Student: The target is a phage DNA replication protein, a predicted replicative helicase loader.

Target sequence: MLSNELRRLLFQGESGQKHDAEPLPCLSGDEVLAKAHVPTRYKSCTFDTFHAYSEEHKARKLACESYSKHFNVARYDGVSMVLGGPQKGKTHLATAMLFAVIASGSTGRLIRARRAIAAVVEYGEDALAELANPDLLVLDGLLSHPWDEAGRHAIFELIERRFEEVKPTVITTHLRKATFLRAVGDRIASRLRENGGKFVSFE

Starting minibinder: MREKGRAAFYLNVQMYVTAKGSKVVDQEDGPISEEDAEELVRLYEEFLNGGRSEEALERFEKKFMELYEKYREYRAR

Predicted complex (target, then binder):
């Protein structure tokens, strides 16, 4: 019933595209991590350093760990995730997810949303191609400031490009789910929700 | 047979069981009952731990497709 490819993914656990493809010669872990562009402030943000003070934080950590452990499954359908709400810890967990994904052999990048917008507005296609390329993109702090139509268009273009390439995006926002989806608009919201895109609440 | 969305469905089951049904993970895009989620994971583990027999695989695949179609209709609303 299930295809051989999906069976391998589910039961071998680690049969993703990187496992089955000829690896690029000799990219070091340091080179892959450097291309993630994690700011110095966040370089110690791992799952092990996330202090889960509440049952809610424990569940948030477990959900983010599960997504990262099964990233090859998430990649197969391009399942995105939004960490949203006023509670602290979103950037920490998104960064931890990025480190775990890289440690398992995928590429990744973290960028603050305002910087991604500025890059796309200033550099157009070159910025879009660069931000669309990583297996995982962490878009940190979306809507931390009001945005104009140019900013909204830049984010839509980026999300759309990644959607077309079946590449998941993890977004952090201080907004609650209903407010966030209304603020990004139907086009972006549709792409983020496709194939069971997740919202992890930080309320 | 189209495989699109099936990996996402299994990921949903894994995240739900791992987070122990916590309210922090939004299930709007295809909620799954705790009973259904636990049964699917149990069948998965029976296949892995029971020597990967064809009979156990058939039980898992049958249940997987049953639940995928059950919750697919919910999402179509």
């Amino acid at each position: 019933m299930l295809s051989n490819e999906l069976r391998r993914l589910l039961f071998q656990g680690e049969s993703g595209q990187k496992h089955d493809a000829e690896p690029l010669p000799c990219l070091s872990g340091d080179e892959v991590l450097a291309k993630a562009h994690v700011p110095t402030r966040y370089k110690s943000c791992t799952f092990d350093t996330f202090h889960a003070y509440s049952e809610e934080h424990k569940a948030r950590k477990l959900a983010c760990e599960s997504y990262s452990k099964h990233f090859n499954v998430a990649r197969y359908d391009g399942v995105s995730m939004v960490l949203g709400g006023p509670q602290k810890g979103k950037t920490h967990l998104a960064t931890a997810m990025l480190f775990a994904v890289i440690a398992s052999g995928s590429t990744g990048r973290l960028i603050r949303a305002r910087r991604a917008i500025a890059a796309v507005v200033e550099y157009g296609e070159d910025a879009l191609a660069e931000l669309a390329n990583p297996d995982l993109l962490v878009l940190d702090g979306l809507l931390s400031h009001p945005w104009d139509e140019a900013g909204r268009h830049a984010i839509f273009e980026l999300i759309e490009r990644r959607f077309e390439e079946v590449k998941p995006t993890v977004i952090t926002t201080h907004l609650r789910k209903a407010t966030f989806l209304r603020a990004v608009g139907d086009r972006i919201a549709s792409r983020l929700r496709e194939n069971g895109g997740k919202f992890v609440s930080f309320e | 047979m189209r495989e699109k969305g099936r990996a996402a469905f299994y990921l949903n089951v894994q995240m739900y069981v791992t987070a122990k049904g916590s309210k922090v993970v939004d299930q709007e895009d295809g909620p799954i009952s705790e009973e259904d989620a636990e049964e699917l994971v149990r069948l998965y583990e029976e296949f892995l731990n029971g020597g990967r027999s064809e009979e156990a695989l058939e039980r898992f695949e049958k249940k997987f497709m049953e639940l995928y179609e059950k919750y697919r209709e919910y999402r179509a609303r």

Tutor: Every structure and every effect here comes from comparing computed models of the complex, not from measurement.

Student: What happens with Ala8 to Arg, in the binder's first helix?

Tutor: That variant is predicted to bind worse. Ala8 rests against the target's Asp77 and Asn195, and its backbone hydrogen-bonds to Asp77. With arginine, the model cannot place the binder reliably. A long side chain may be hard to fit where the backbone comes so close.

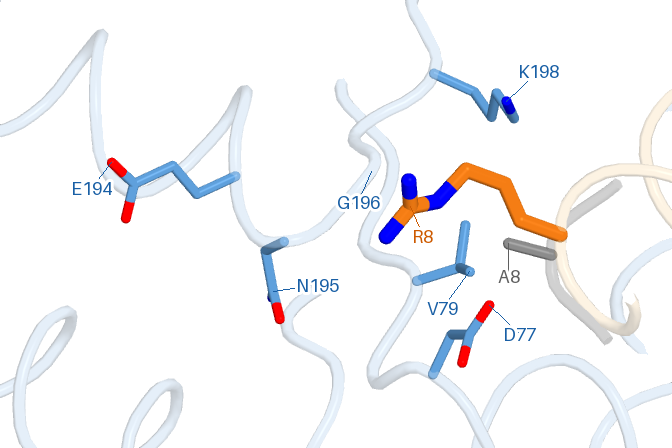
Ala8 to Arg, with the old side chain gray, the new one orange, and target residues including Asp77, Asn195 and Lys198 blue. Each close-up shows one of several predicted models, with close polar atoms joined by dashes; the discussion ignores those that don't recur across predictions.

Student: And Phe60 to Tyr, in the third helix?

Tutor: It comes out behind the starting design in the prediction. Phe60 lies against the target's Leu10 and Phe11, while the variant's position is uncertain. Tyrosine adds only a hydroxyl, which is probably costly to bury in that greasy patch.

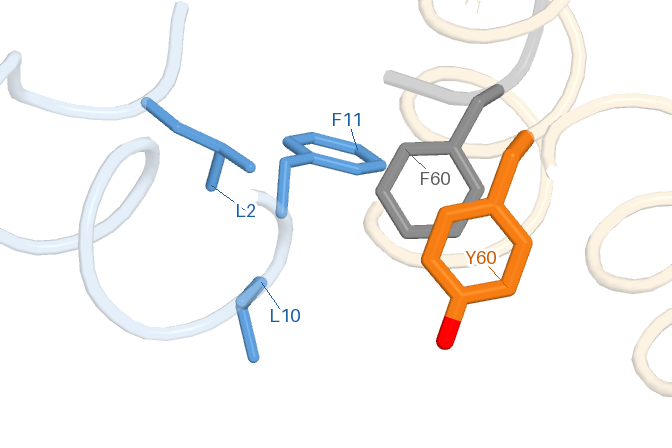
Phe60 to Tyr near target Leu2, Leu10 and Phe11, with the variant overlaid on the earlier pose.

Student: What about Phe60 to Leu?

Tutor: By the model, this is less likely to bind, and no dependable complex emerges. Leucine is hydrophobic but smaller and branched. Together with the tyrosine result, that suggests the target's Leu10 and Phe11 prefer a flat, wholly nonpolar ring here.

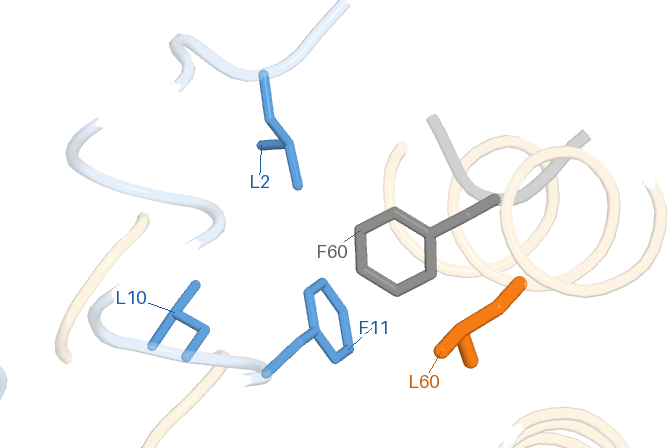
Phe60 to Leu beside target Leu2, Leu10 and Phe11.

Student: How does Glu3 to Leu fare, in the binder's opening loop?

Tutor: Predicted binding is about the same, so Glu3 stays. The glutamate hydrogen-bonds to the backbone of target Ser3 and touches both Ser3 and Leu6. Leucine keeps no lasting contact, so those interactions seem to contribute little.

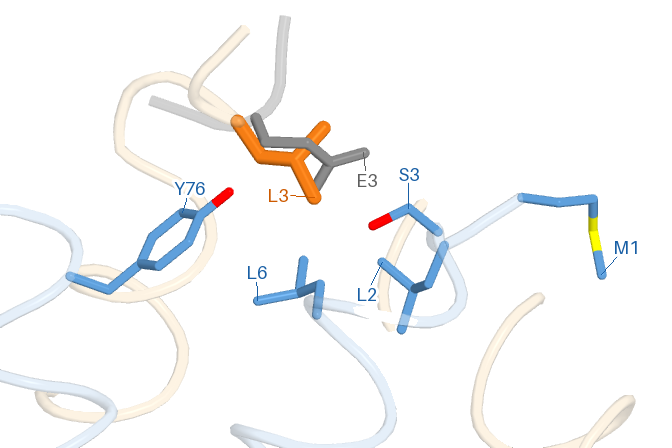
Glu3 to Leu, with target residues including Ser3, Leu6 and Tyr76.

Student: What does Met15 to His do in the first helix?

Tutor: The design is predicted to bind worse. Met15 reaches among the target's Ala63, Tyr67, Met81 and Lys198. The histidine variant has no trustworthy placement, but a rigid, polar ring plausibly suits this largely hydrophobic pocket less than flexible methionine does.

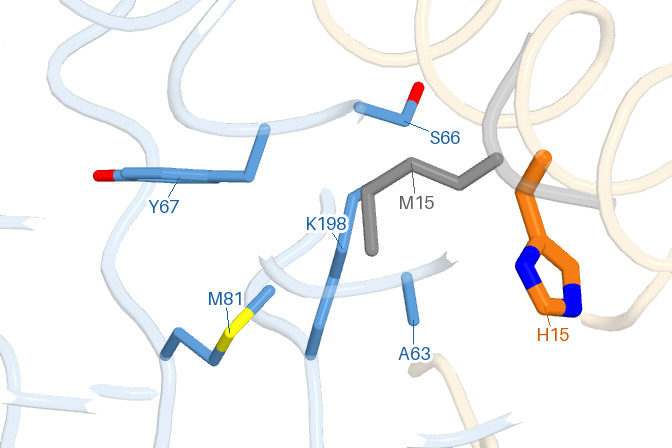
Met15 to His among target Ala63, Ser66, Tyr67, Met81 and Lys198.

Student: And Thr18 to Ala, a turn further along?

Tutor: It comes out far ahead in the prediction and becomes the running best. Thr18 presses against the target's Leu62 and Ser66, whereas alanine only grazes them. Elsewhere, binder Ala19 now meets target Ala59, binder Ala7 rests on Asp77, and binder Arg6 hydrogen-bonds to the backbone of Met1. Some contacts go, including binder Met15 with target Ala63. Removing threonine's branched side chain may let the whole helix seat more comfortably.

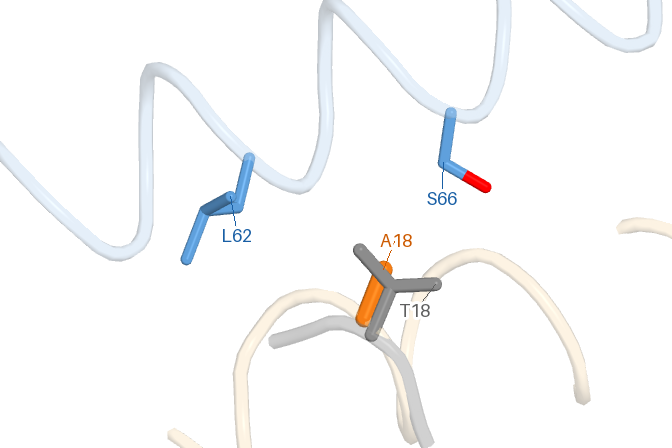
Thr18 to Ala opposite target Leu62 and Ser66.

Student: With Ala18 carried forward, what about Gly5 to Ala in the opening loop?

Tutor: That is far less likely to bind, by the model. The backbone of Gly5 hydrogen-bonds to target Asp77, which alanine merely brushes. Binder Ala7 also loses its backbone hydrogen bond and its packing with Asp77. Glycine allows tight backbone turns, and even a methyl group may disturb the arrangement around that aspartate.

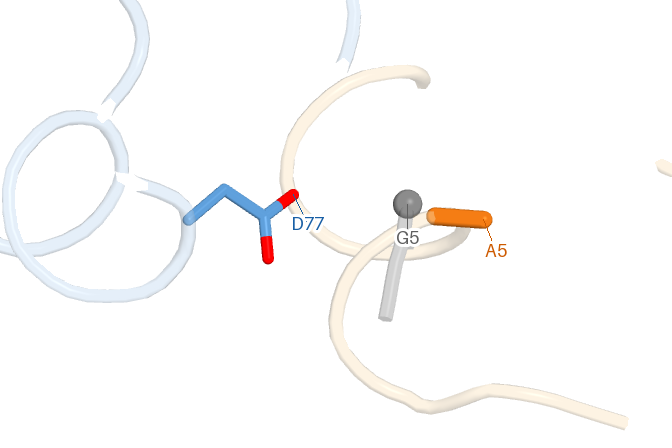
Gly5 to Ala next to target Asp77.

Student: How about Asp29 to Tyr, in the loop after the first helix?

Tutor: The prediction puts it level with the running best, and it is not kept. Asp29 forms salt bridges with the target's Lys177 and Arg193, while tyrosine finds no consistent partner. Those bridges may be worth little because water competes for the charges.

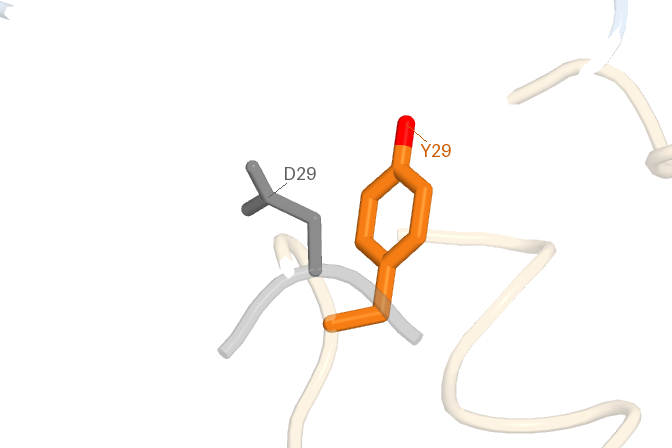
Asp29 to Tyr, with the old binder overlaid on the new pose and no target residue near enough to draw.

Student: What follows from Phe64 to Ala, in the third helix?

Tutor: The variant is predicted to bind worse. Phe64 leans on target Leu2, and alanine makes no stable contact in its place. Binder Arg52 picks up target Glu14, but binder Gln14 loses a backbone hydrogen bond to Ser66. The simplest reading is that covering Leu2 takes a large hydrophobic side chain.

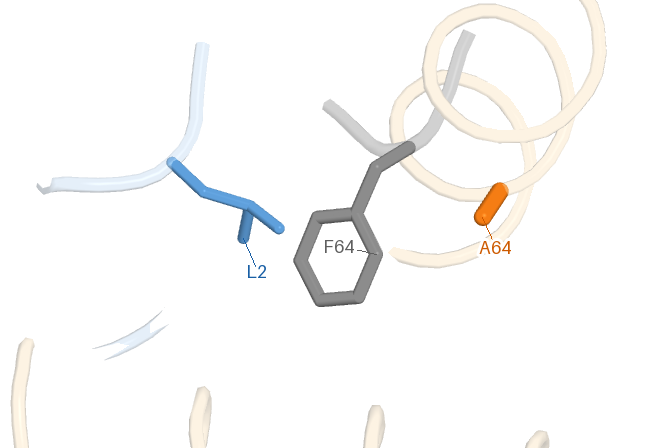
Phe64 to Ala beside target Leu2.

Student: And Met15 to Gly?

Tutor: It falls behind the running best in the prediction. Methionine's contacts with the target's Tyr67, Met81 and Lys198 disappear, leaving only a faint touch on Ser66. Glycine probably leaves the pocket empty, and it also tends to destabilize helices.

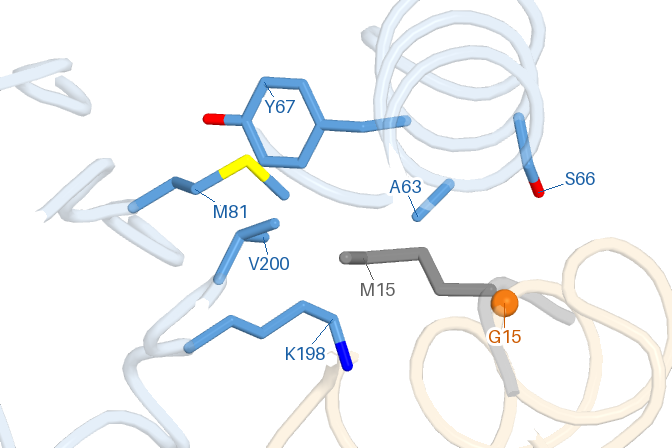
Met15 to Gly, with target residues including Ser66, Tyr67, Met81 and Lys198.

Student: What about Arg2 to Leu, near the binder's N-terminus?

Tutor: By the model, it is about as likely to bind, so Arg2 remains. Neither side chain holds a contact with the target, which fits the lack of effect from this swap.

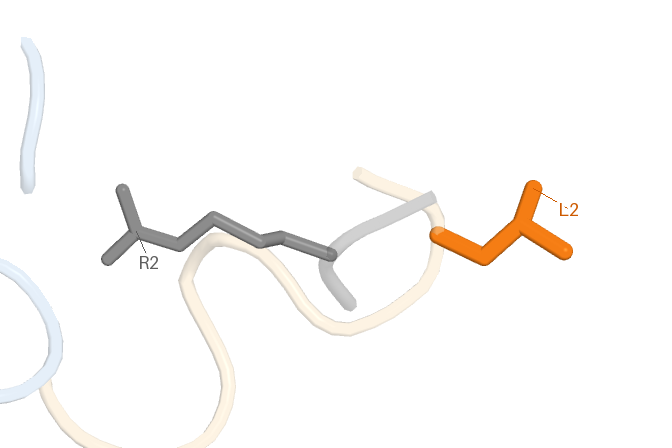
Arg2 to Leu, with the old binder superimposed on the new pose and no target residue close enough to show.

Student: How does Ala8 to Tyr do?

Tutor: It is predicted to bind far worse. Tyrosine keeps the backbone hydrogen bond to target Asp77 but lies against Val79, Gly196 and Lys198 instead. Binder Asn12 loses touch with target Lys198, and binder Met65 with target Met1. The contacts alone do not explain so large a drop, though the arginine result also points to a position with little room.

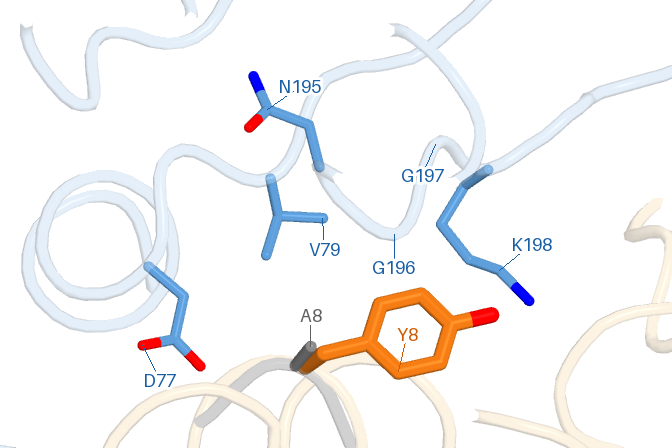
Ala8 to Tyr among target residues including Asp77, Val79, Gly196 and Lys198.

Student: And the binder's Tyr10 to Arg, also in the first helix?

Tutor: This one comes out far behind in the prediction. The tyrosine sits against the target's Leu10 and Val73, and with arginine the model settles on no convincing arrangement. A charged group is probably a poor substitute for a ring beside those nonpolar side chains.

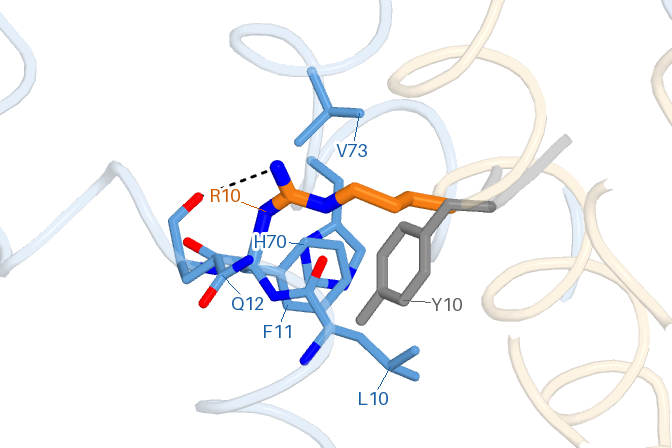
Tyr10 to Arg near target residues including Leu10, His70 and Val73.

Student: What does Asn12 to Glu change, in the same helix?

Tutor: Predicted binding hardly moves, and the swap is not carried forward. Both side chains touch target Lys198, and glutamate adds a salt bridge to it. Meanwhile binder Asp29 loses its bridges to Lys177 and Arg193. The changes may offset each other, or these charge pairs may all matter little.

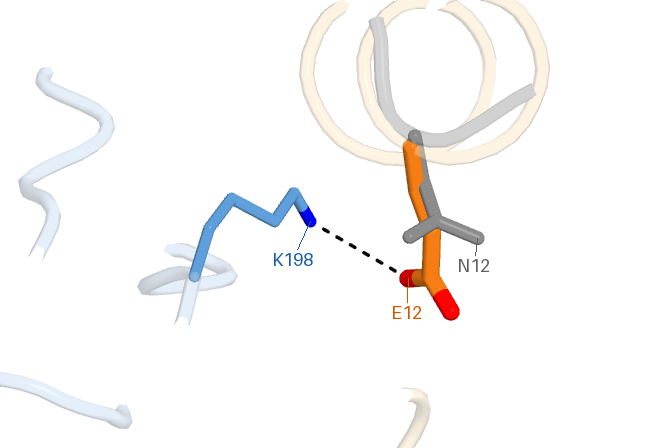
Asn12 to Glu beside target Lys198.

Student: What about Gln14 to Met, two residues along?

Tutor: It is more likely to bind, by the model, and becomes the running best. Like glutamine, methionine lies against target His70 and makes a backbone hydrogen bond to Ser66. Binder Tyr10 gains contact with His70 and a hydrogen bond to the backbone of target Leu10, while target Leu6 trades binder Arg6 for Glu3. A less polar side chain may suit the face of His70 and help the neighboring ring settle.

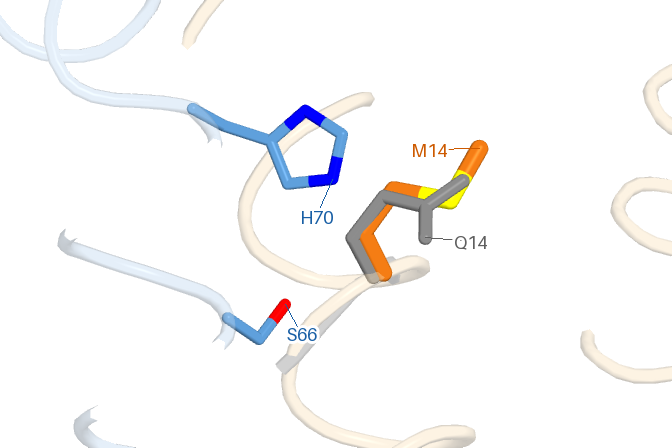
Gln14 to Met with target Ser66 and His70.

Student: With Ala18 and Met14 in place, how does Tyr10 to Phe fare?

Tutor: It is predicted to bind better and takes over as the running best. Phenylalanine keeps the ring's contacts with the target's Leu10, His70 and Val73 but gives up the hydrogen bond to Leu10. Binder Arg52 gains one to the backbone of target Phe11. The hydroxyl may cost more to bury than its bond repays, and a preference for a nonpolar group also fits the arginine result.

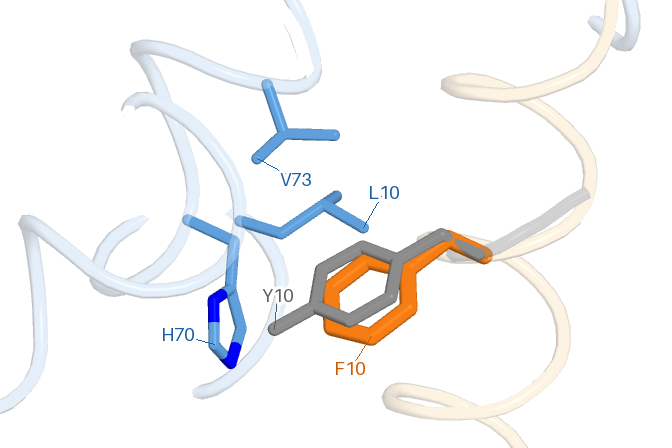
Tyr10 to Phe against target Leu10, His70 and Val73.

Student: Which design is best overall?

Tutor: The one combining Thr18 to Ala, Gln14 to Met and Tyr10 to Phe. It is predicted to bind far better than the start, and its interface is modelled with confidence.

Final sequence: MREKGRAAFFLNVMMYVAAKGSKVVDQEDGPISEEDAEELVRLYEEFLNGGRSEEALERFEKKFMELYEKYREYRAR

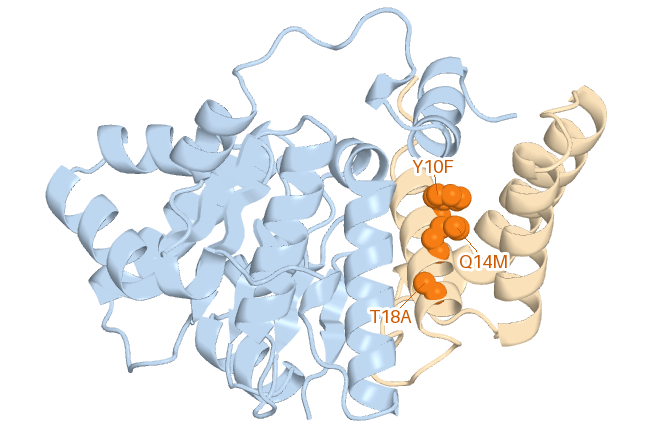
The whole final complex, with the target pale blue, the binder pale orange, and the changed side chains Phe10, Met14 and Ala18 as orange spheres.

Student: So what does this target want from a binder?

Tutor: The predictions favor a first helix with a nonpolar face: Phe10 against the target's Leu10, His70 and Val73, Met14 on His70, and Met15 among Tyr67, Met81 and Lys198. Where the binder comes close, they favor small residues, namely Gly5 and Ala8 at target Asp77, and Ala18 at target Leu62. On the third helix they favor plain aromatic rings, with Phe60 on the target's Leu10 and Phe11, and Phe64 on its Leu2.

Other modelled contacts go untested by these swaps. Binder Leu11 meets the target's Tyr67, Ala74 and Val79, binder Tyr44, Phe47, Leu48 and Leu57 surround target Phe11, and binder Val24 and Asp26 pair backbone to backbone with target Ser201 and Phe199.

Binder positions 2, 3, 12 and 29 each tolerate the swap tried, and adding or removing salt bridges there changes little. The predictions argue against a methyl at 5, bulk at 8, a positive charge at 10, a polar ring or a gap at 15, threonine at 18, a hydroxyl at 60, and losing the ring at 60 or 64.